Reshaping a nanobody against a DUF2958 protein

The target is a DUF2958 domain-containing protein, or possibly one domain of it. The binder, a 114-residue nanobody, addresses a site where strands and loops meet the edges of helices.

Target sequence: MTLFFEDEYDQLLENGRNFNEASDDKPVVKLFMTNTNCCWLISEINPEYPEIAFGLCDLGMGFPELGFVDLNELRQARGFFRVLCRDENFEGAYPISVYAEAARNAQRIVTDEASLKEAAIKLKIS

Starting nanobody: QVQLQESGGGLVQAGGSLRLSCAASGSISNANYVGWYRQAPGKQREFVAISDVRATNYAGSVKGRFTISRDNAKNTVYLQMNSLEPEDTAVYYCNVQDDSGSYWGQGTQVTVSA

Predicted structure:
Amino acid sequence: MTLFFEDEYDQLLENGRNFNEASDDKPVVKLFMTNTNCCWLISEINPEYPEIAFGLCDLGMGFPELGFVDLNELRQARGFFRVLCRDENFEGAYPISVYAEAARNAQRIVTDEASLKEAAIKLKIS
Amino acid sequence: QVQLQESGGGLVQAGGSLRLSCAASGSISNANYVGWYRQAPGKQREFVAISDVRATNYAGSVKGRFTISRDNAKNTVYLQMNSLEPEDTAVYYCNVQDDSGSYWGQGTQVTVSA
Repeated sequence: MTLFFEDEYDQLLENGRNFNEASDDKPVVKLFMTNTNCCWLISEINPEYPEIAFGLCDLGMGFPELGFVDLNELRQARGFFRVLCRDENFEGAYPISVYAEAARNAQRIVTDEASLKEAAIKLKIS
Repeated sequence: QVQLQESGGGLVQAGGSLRLSCAASGSISNANYVGWYRQAPGKQREFVAISDVRATNYAGSVKGRFTISRDNAKNTVYLQMNSLEPEDTAVYYCNVQDDSGSYWGQGTQVTVSA
């Protein structure tokens, strides 16, 4: 099962390769696990070990958080009714820090324009 | 170019603790990532821990037992390993990534006896 299209994978690698202290990349892919409240906005993969990704992680417990995620562990968490999917309708419009702030406010990952715009204003991101 | 050398491995009984050190030949203050990986005999190398300025994460099998840290003044990355299990037996490799590239150590053997 392919989690990333080729262009998405290339962008994720580029983001990881170019990471520095000032980096605040847009999420590239949204992943979710069916029949759970878990989802992830992924902005980078590690160029030396691409099974390690970085993004906004929501495990459905009210504490969405930026962090690394092991894609092998996500694949291992699948079951008969738990399928790891990409959200075909997601397109990152803001830096991932804006998504993290919006998620902190909502206690879950949100992608609606109103929530993201409010978060961007609070972070003073133009 | 940074060279890395792991130390602190050895033989320990289950339930015991070890602290691995990874000494760098140059500054790691500007490292984008620091990490630990391990490889058991007959298995593929697996992720153990990764850290950068934003976050730290661990493999599920070691979360709560292992802690990655670093001391920039000593140019050293650490892995504190507590409550060791026989399944933790492996060669442990340290990794540092900076703008110049990615660097790996030669590994240190950890053996956990039942």

The site mixes aromatic target residues (F19, Y49, F54, F68) with acidic ones (E21, E44, E48, D70, E73). Numbering runs sequentially along each chain and follows no antibody scheme. All structures and outcomes here are computed, and none has been measured. Each variant is built from and compared with the baseline, the best design up to that point.

1. Q: Is the N57L variant predicted to be the better binder? A: Yes, predicted better. In CDR2, the asparagine lies against target F68 and hydrogen-bonds to its backbone. Leucine gives up that bond but reaches target V69 and D70 as well, while the backbone of binder R45 loses its bond to target Y49. Broader nonpolar contact seems to outweigh the losses, and L57 joins the baseline.

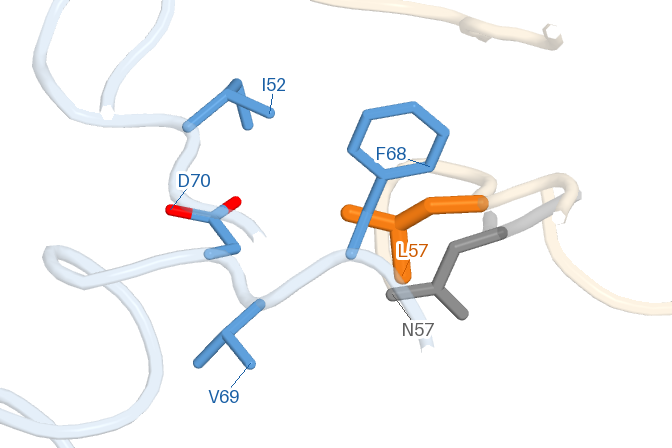
N57L beside target I52, F68, V69 and D70, with the old side chain gray, the new one orange and target residues blue. Each close-up shows one of several predicted models, with close polar atoms joined by dashes; the discussion ignores those that don't recur across predictions.

2. Q: Do N32F, D52W and R54I together weaken predicted binding? A: Yes, severely, and the complex cannot be modelled reliably. In the baseline, all three binder residues touch target F19, with N32 bonding to its backbone and R54 forming a salt bridge to target E44. Hydrophobic replacements can make neither polar link, though no single change can be blamed.

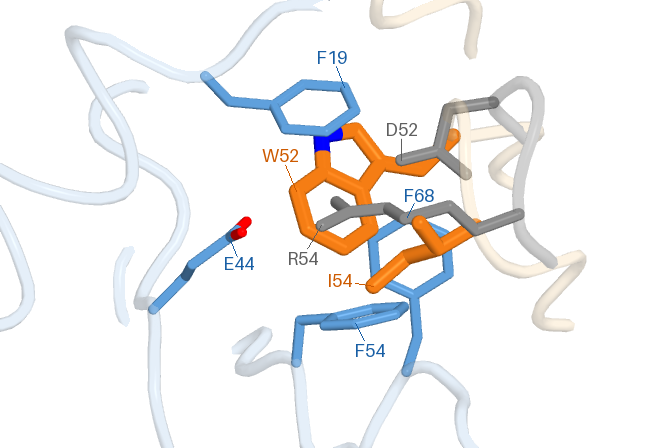
R54I and D52W, overlaid on the baseline pose, near target F19, E44, F54 and F68.

3. Q: Would N32S, V53I and L57H make the binder better? A: Probably not; it looks worse. Serine preserves the CDR1 contacts with target F19, and isoleucine sits more closely against target F19 and E21. Histidine keeps target F68 but loses V69 and D70, a plausible but unproven source of the decline.

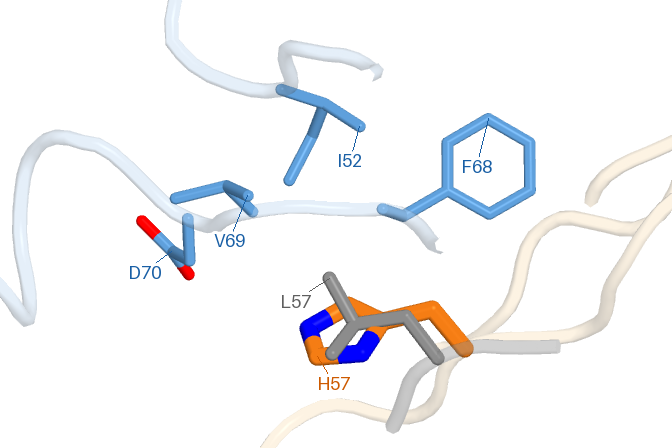
L57H with target I52, F68, V69 and D70.

4. Q: Is the L57F variant predicted to be the better binder? A: No, predicted comparable. Phenylalanine keeps leucine's partners and adds target I52. In CDR3, Q97 gains a bond to the backbone of target R17, while S102 leaves target E48. Extra bulk appears tolerated but unrewarded, so leucine stays.

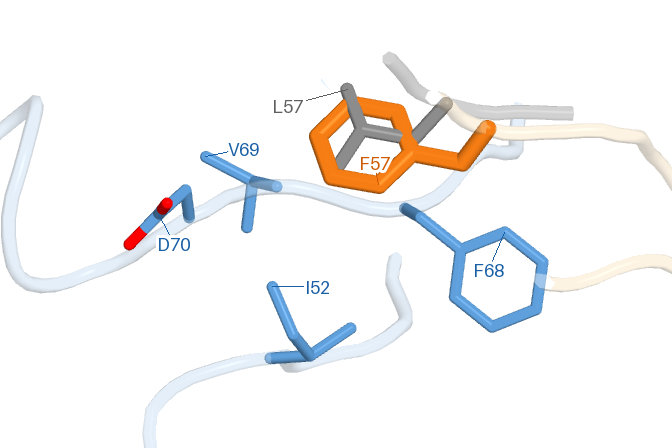
L57F with target I52, F68, V69 and D70.

5. Q: Do S29A, S51I and D99N weaken predicted binding? A: No, they strengthen it greatly, and all three enter the baseline. Binder positions 29 and 51 make no lasting target contact before or after, and position 99 merely shifts from grazing target F19 and N20 to grazing R17. Nearby, binder N32 switches its backbone partner from target F19 to G16, Y33 trades target F19 for N46 and P47, and D52 leaves F19. Shedding a negative charge near an acidic site may help, but the contacts do not clearly explain the gain.

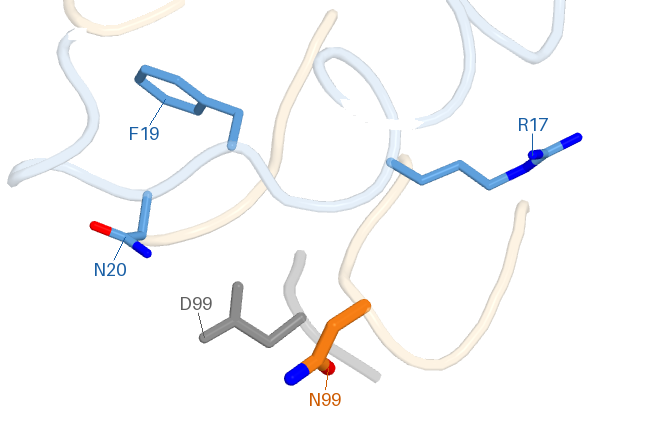
D99N near target R17, F19 and N20.

6. Q: Would V53L, R54N and L57I, all in CDR2, make the binder better? A: Probably not; it looks far worse. Isoleucine covers much the same patch as L57, but L53 only brushes target F19. Asparagine at 54 loses the salt bridge to target E44 and the contacts with target F19 and F54, making it the likeliest culprit.

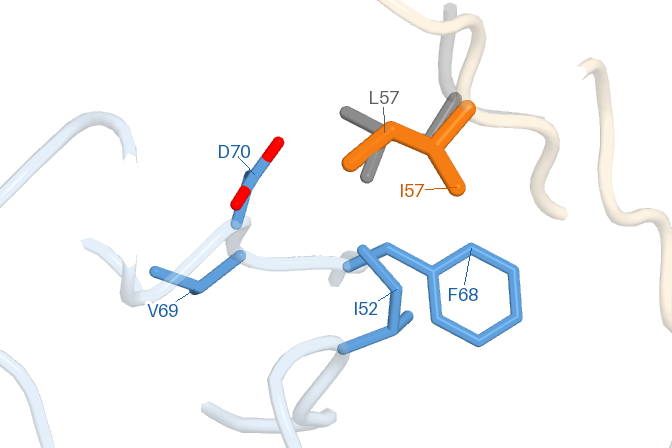
L57I with target I52, F68, V69 and D70.

7. Q: Is the V53I variant predicted to be the better binder? A: No, predicted comparable. Valine rests on target F19, whereas isoleucine just skims target E21. That contact with F19 appears dispensable, and the baseline is unchanged.

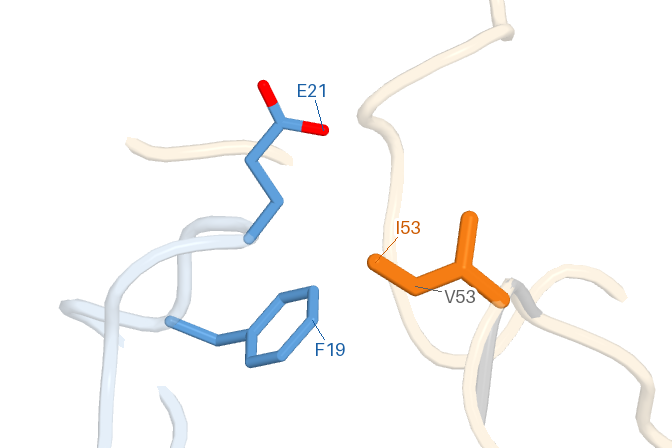
V53I near target F19 and E21.

8. Q: Do A59L, N95D and S102H weaken predicted binding? A: Yes, by a wide margin. In CDR2, L59 loses alanine's faint contact with target E73. In CDR3, D95 bonds to target Y49, and H102 leans on target E48 and Y49 in place of serine's bond to E48. Binder Y33 also loses its bond to target E44. A new acid close to E48 could be unfavorable, though it is not tested alone.

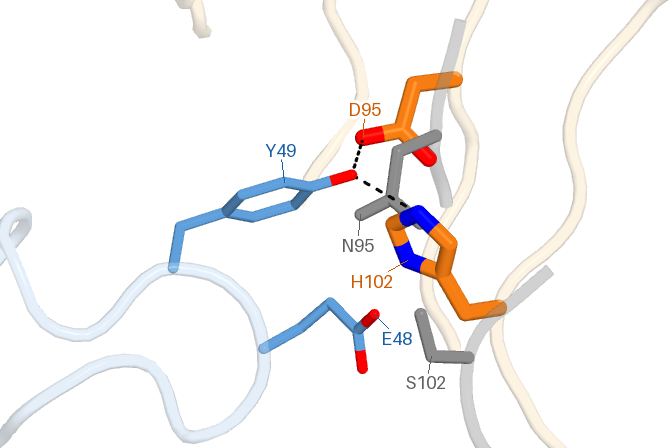
S102H and N95D beside target E48 and Y49.

9. Q: Would R54K make the binder better? A: Probably not; it looks far worse, with no dependable docking arrangement. Lysine keeps the positive charge but lacks arginine's flat guanidinium group, which can pair with target E44 while lying against target F19 and F54. Charge alone appears insufficient.

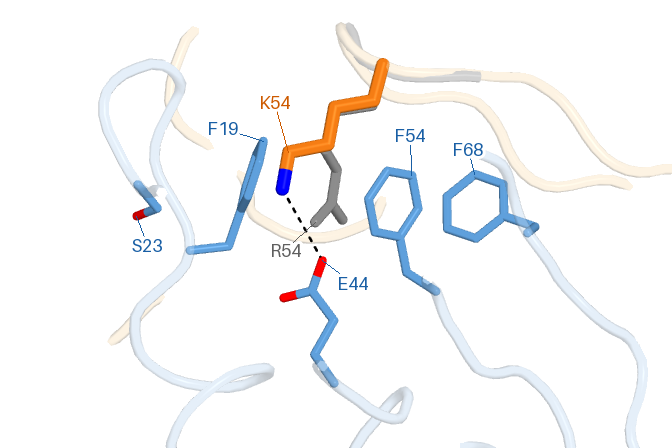
R54K among target F19, E44, F54 and F68.

10. Q: Is the variant with Y33L, R54F and T56F predicted to be the better binder? A: No, predicted much worse, and its placement is uncertain. Baseline Y33, in CDR1, bonds to target E44 and contacts N46, P47 and F68, while binder T56 only grazes F68. Neither leucine at 33 nor phenylalanine at 54 offers E44 a polar partner, which may explain the drop.

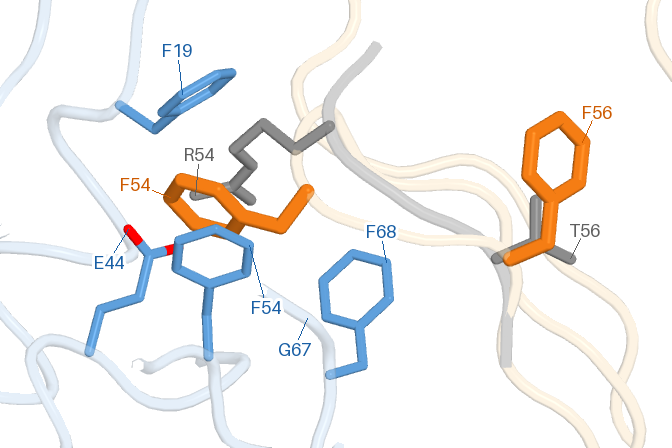
R54F and T56F, overlaid on the baseline pose, near target F19, E44, F54 and F68.

11. Q: Do Y33M, R54K and T56P weaken predicted binding? A: Yes, sharply, and no trustworthy complex emerges. Methionine lacks the hydroxyl that tyrosine offers target E44, and proline may constrain CDR2 beside target F68. Since R54K is already very damaging alone, this says little about the other two.

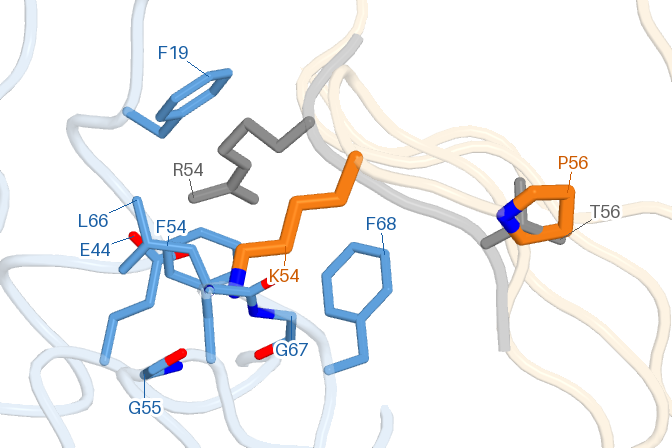
R54K and T56P, overlaid on the baseline pose, near target F19, E44, F54 and F68.

12. Q: Would V53I, Q97H and S102G make the binder better? A: Probably, yes, and all three carry forward. Histidine gives up glutamine's bond to target N46 but keeps E48 and adds R17 and P47. Glycine drops serine's bond to target E48, and I53 moves from target F19 to E21. V53I alone looks neutral, so the CDR3 changes, perhaps the ring's wider contact, or the combination may account for the gain.

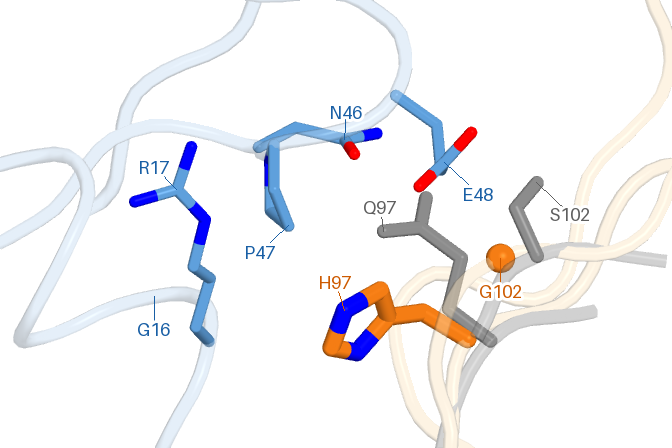
Q97H and S102G near target R17, N46, P47 and E48.

13. Q: Is the variant with Y33N, A55M and N99Y predicted to be the better binder? A: No, predicted far worse, with no convincing fit. Asparagine is probably too short to replace a tyrosine that spans target G16, N46, P47 and F68 while bonding to E44. Methionine may also crowd target F68, where A55 sits. Binder N99 has no stable contact to lose.

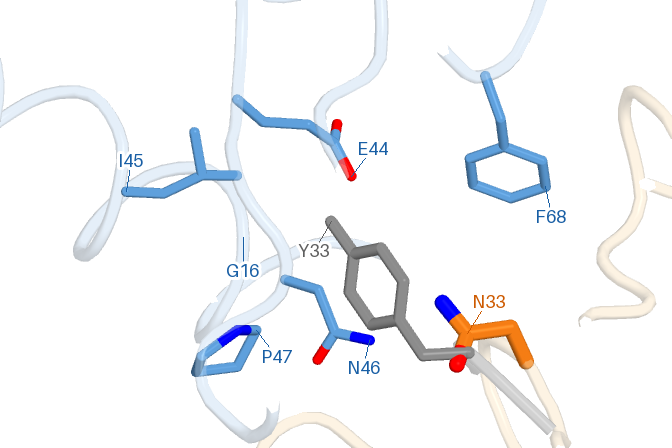
Y33N, overlaid on the baseline pose, among target G16, E44, N46, P47 and F68.

14. Q: Does R54N weaken predicted binding? A: Yes, drastically, leaving the binding mode unresolved. Short, neutral asparagine cannot form the salt bridge to target E44 and probably falls short of target F19 and F54. This supports the suspicion raised by variant 6.

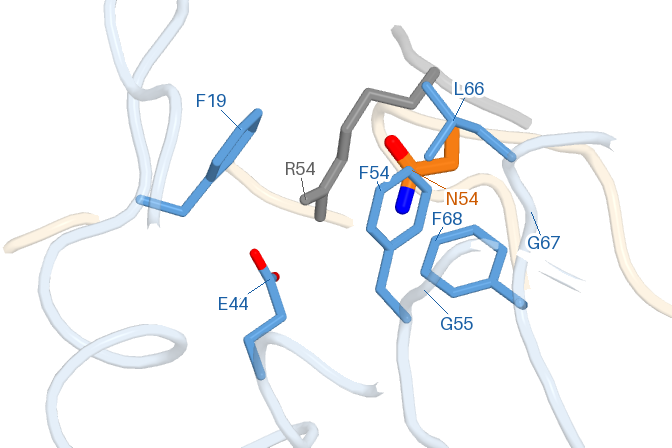
R54N, overlaid on the baseline pose, near target F19, E44, F54 and F68.

15. Q: Would D52I, A55Q and N95H make the binder better? A: Probably not; it looks much worse and cannot be placed with confidence. In the baseline, binder D52 and A55 both abut target F68, and N95 meets target E48. Bulkier replacements may not fit, but the cause remains open.

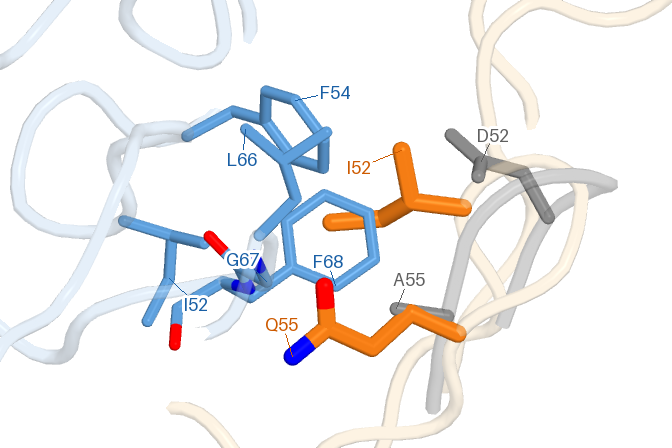
A55Q and D52I, overlaid on the baseline pose, near target I52, F54 and F68.

16. Q: Is the R54G variant predicted to be the better binder? A: No, predicted far worse, without a credible bound structure. Glycine removes the side chain that links target E44, F19 and F54, and may also loosen CDR2.

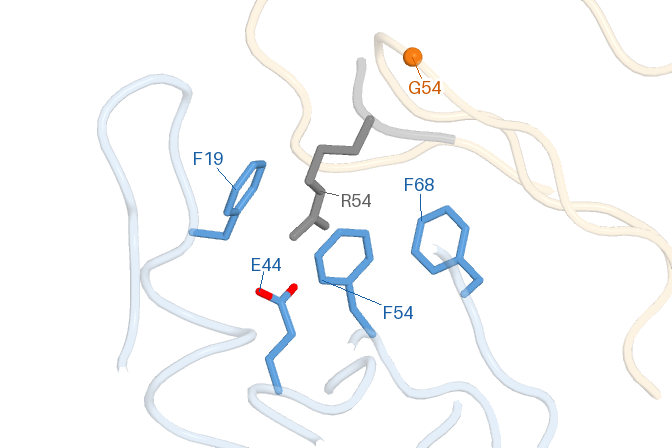
R54G, overlaid on the baseline pose, near target F19, E44, F54 and F68.

The best design overall is variant 12, carrying S29A, S51I, V53I, N57L, Q97H, D99N and S102G. It is predicted to bind far better than the start, with a confidently modelled interface.

Final nanobody: QVQLQESGGGLVQAGGSLRLSCAASGSIANANYVGWYRQAPGKQREFVAIIDIRATLYAGSVKGRFTISRDNAKNTVYLQMNSLEPEDTAVYYCNVHDNSGGYWGQGTQVTVSA

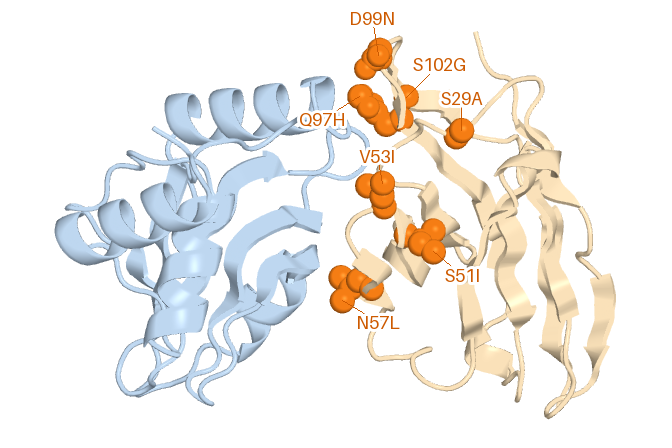
The final complex, with the target pale blue, the binder pale orange and side chains that differ from the start as orange spheres.

So what does this target want? Above all, the predictions favor arginine at binder position 54, pairing with target E44 and lying against target F19 and F54. They also favor keeping binder Y33, which reaches both E44 and F68, although it is never changed alone. Along target F68, V69 and D70, they favor a nonpolar side chain at binder position 57, with leucine and phenylalanine about equal. Position 53 accepts valine or isoleucine.

Binder I50, D52 and A55 complete the surface around target F68, while framework Y37, F47 and W104 meet the loop holding target E48 and Y49. A29, I51 and N99 are favored as a group, as are H97 and G102 alongside I53. The clearest thing to avoid is replacing R54, even with lysine. More tentatively, the predictions argue against removing the ring at 33, enlarging 52 or 55, and adding an acid near target E48.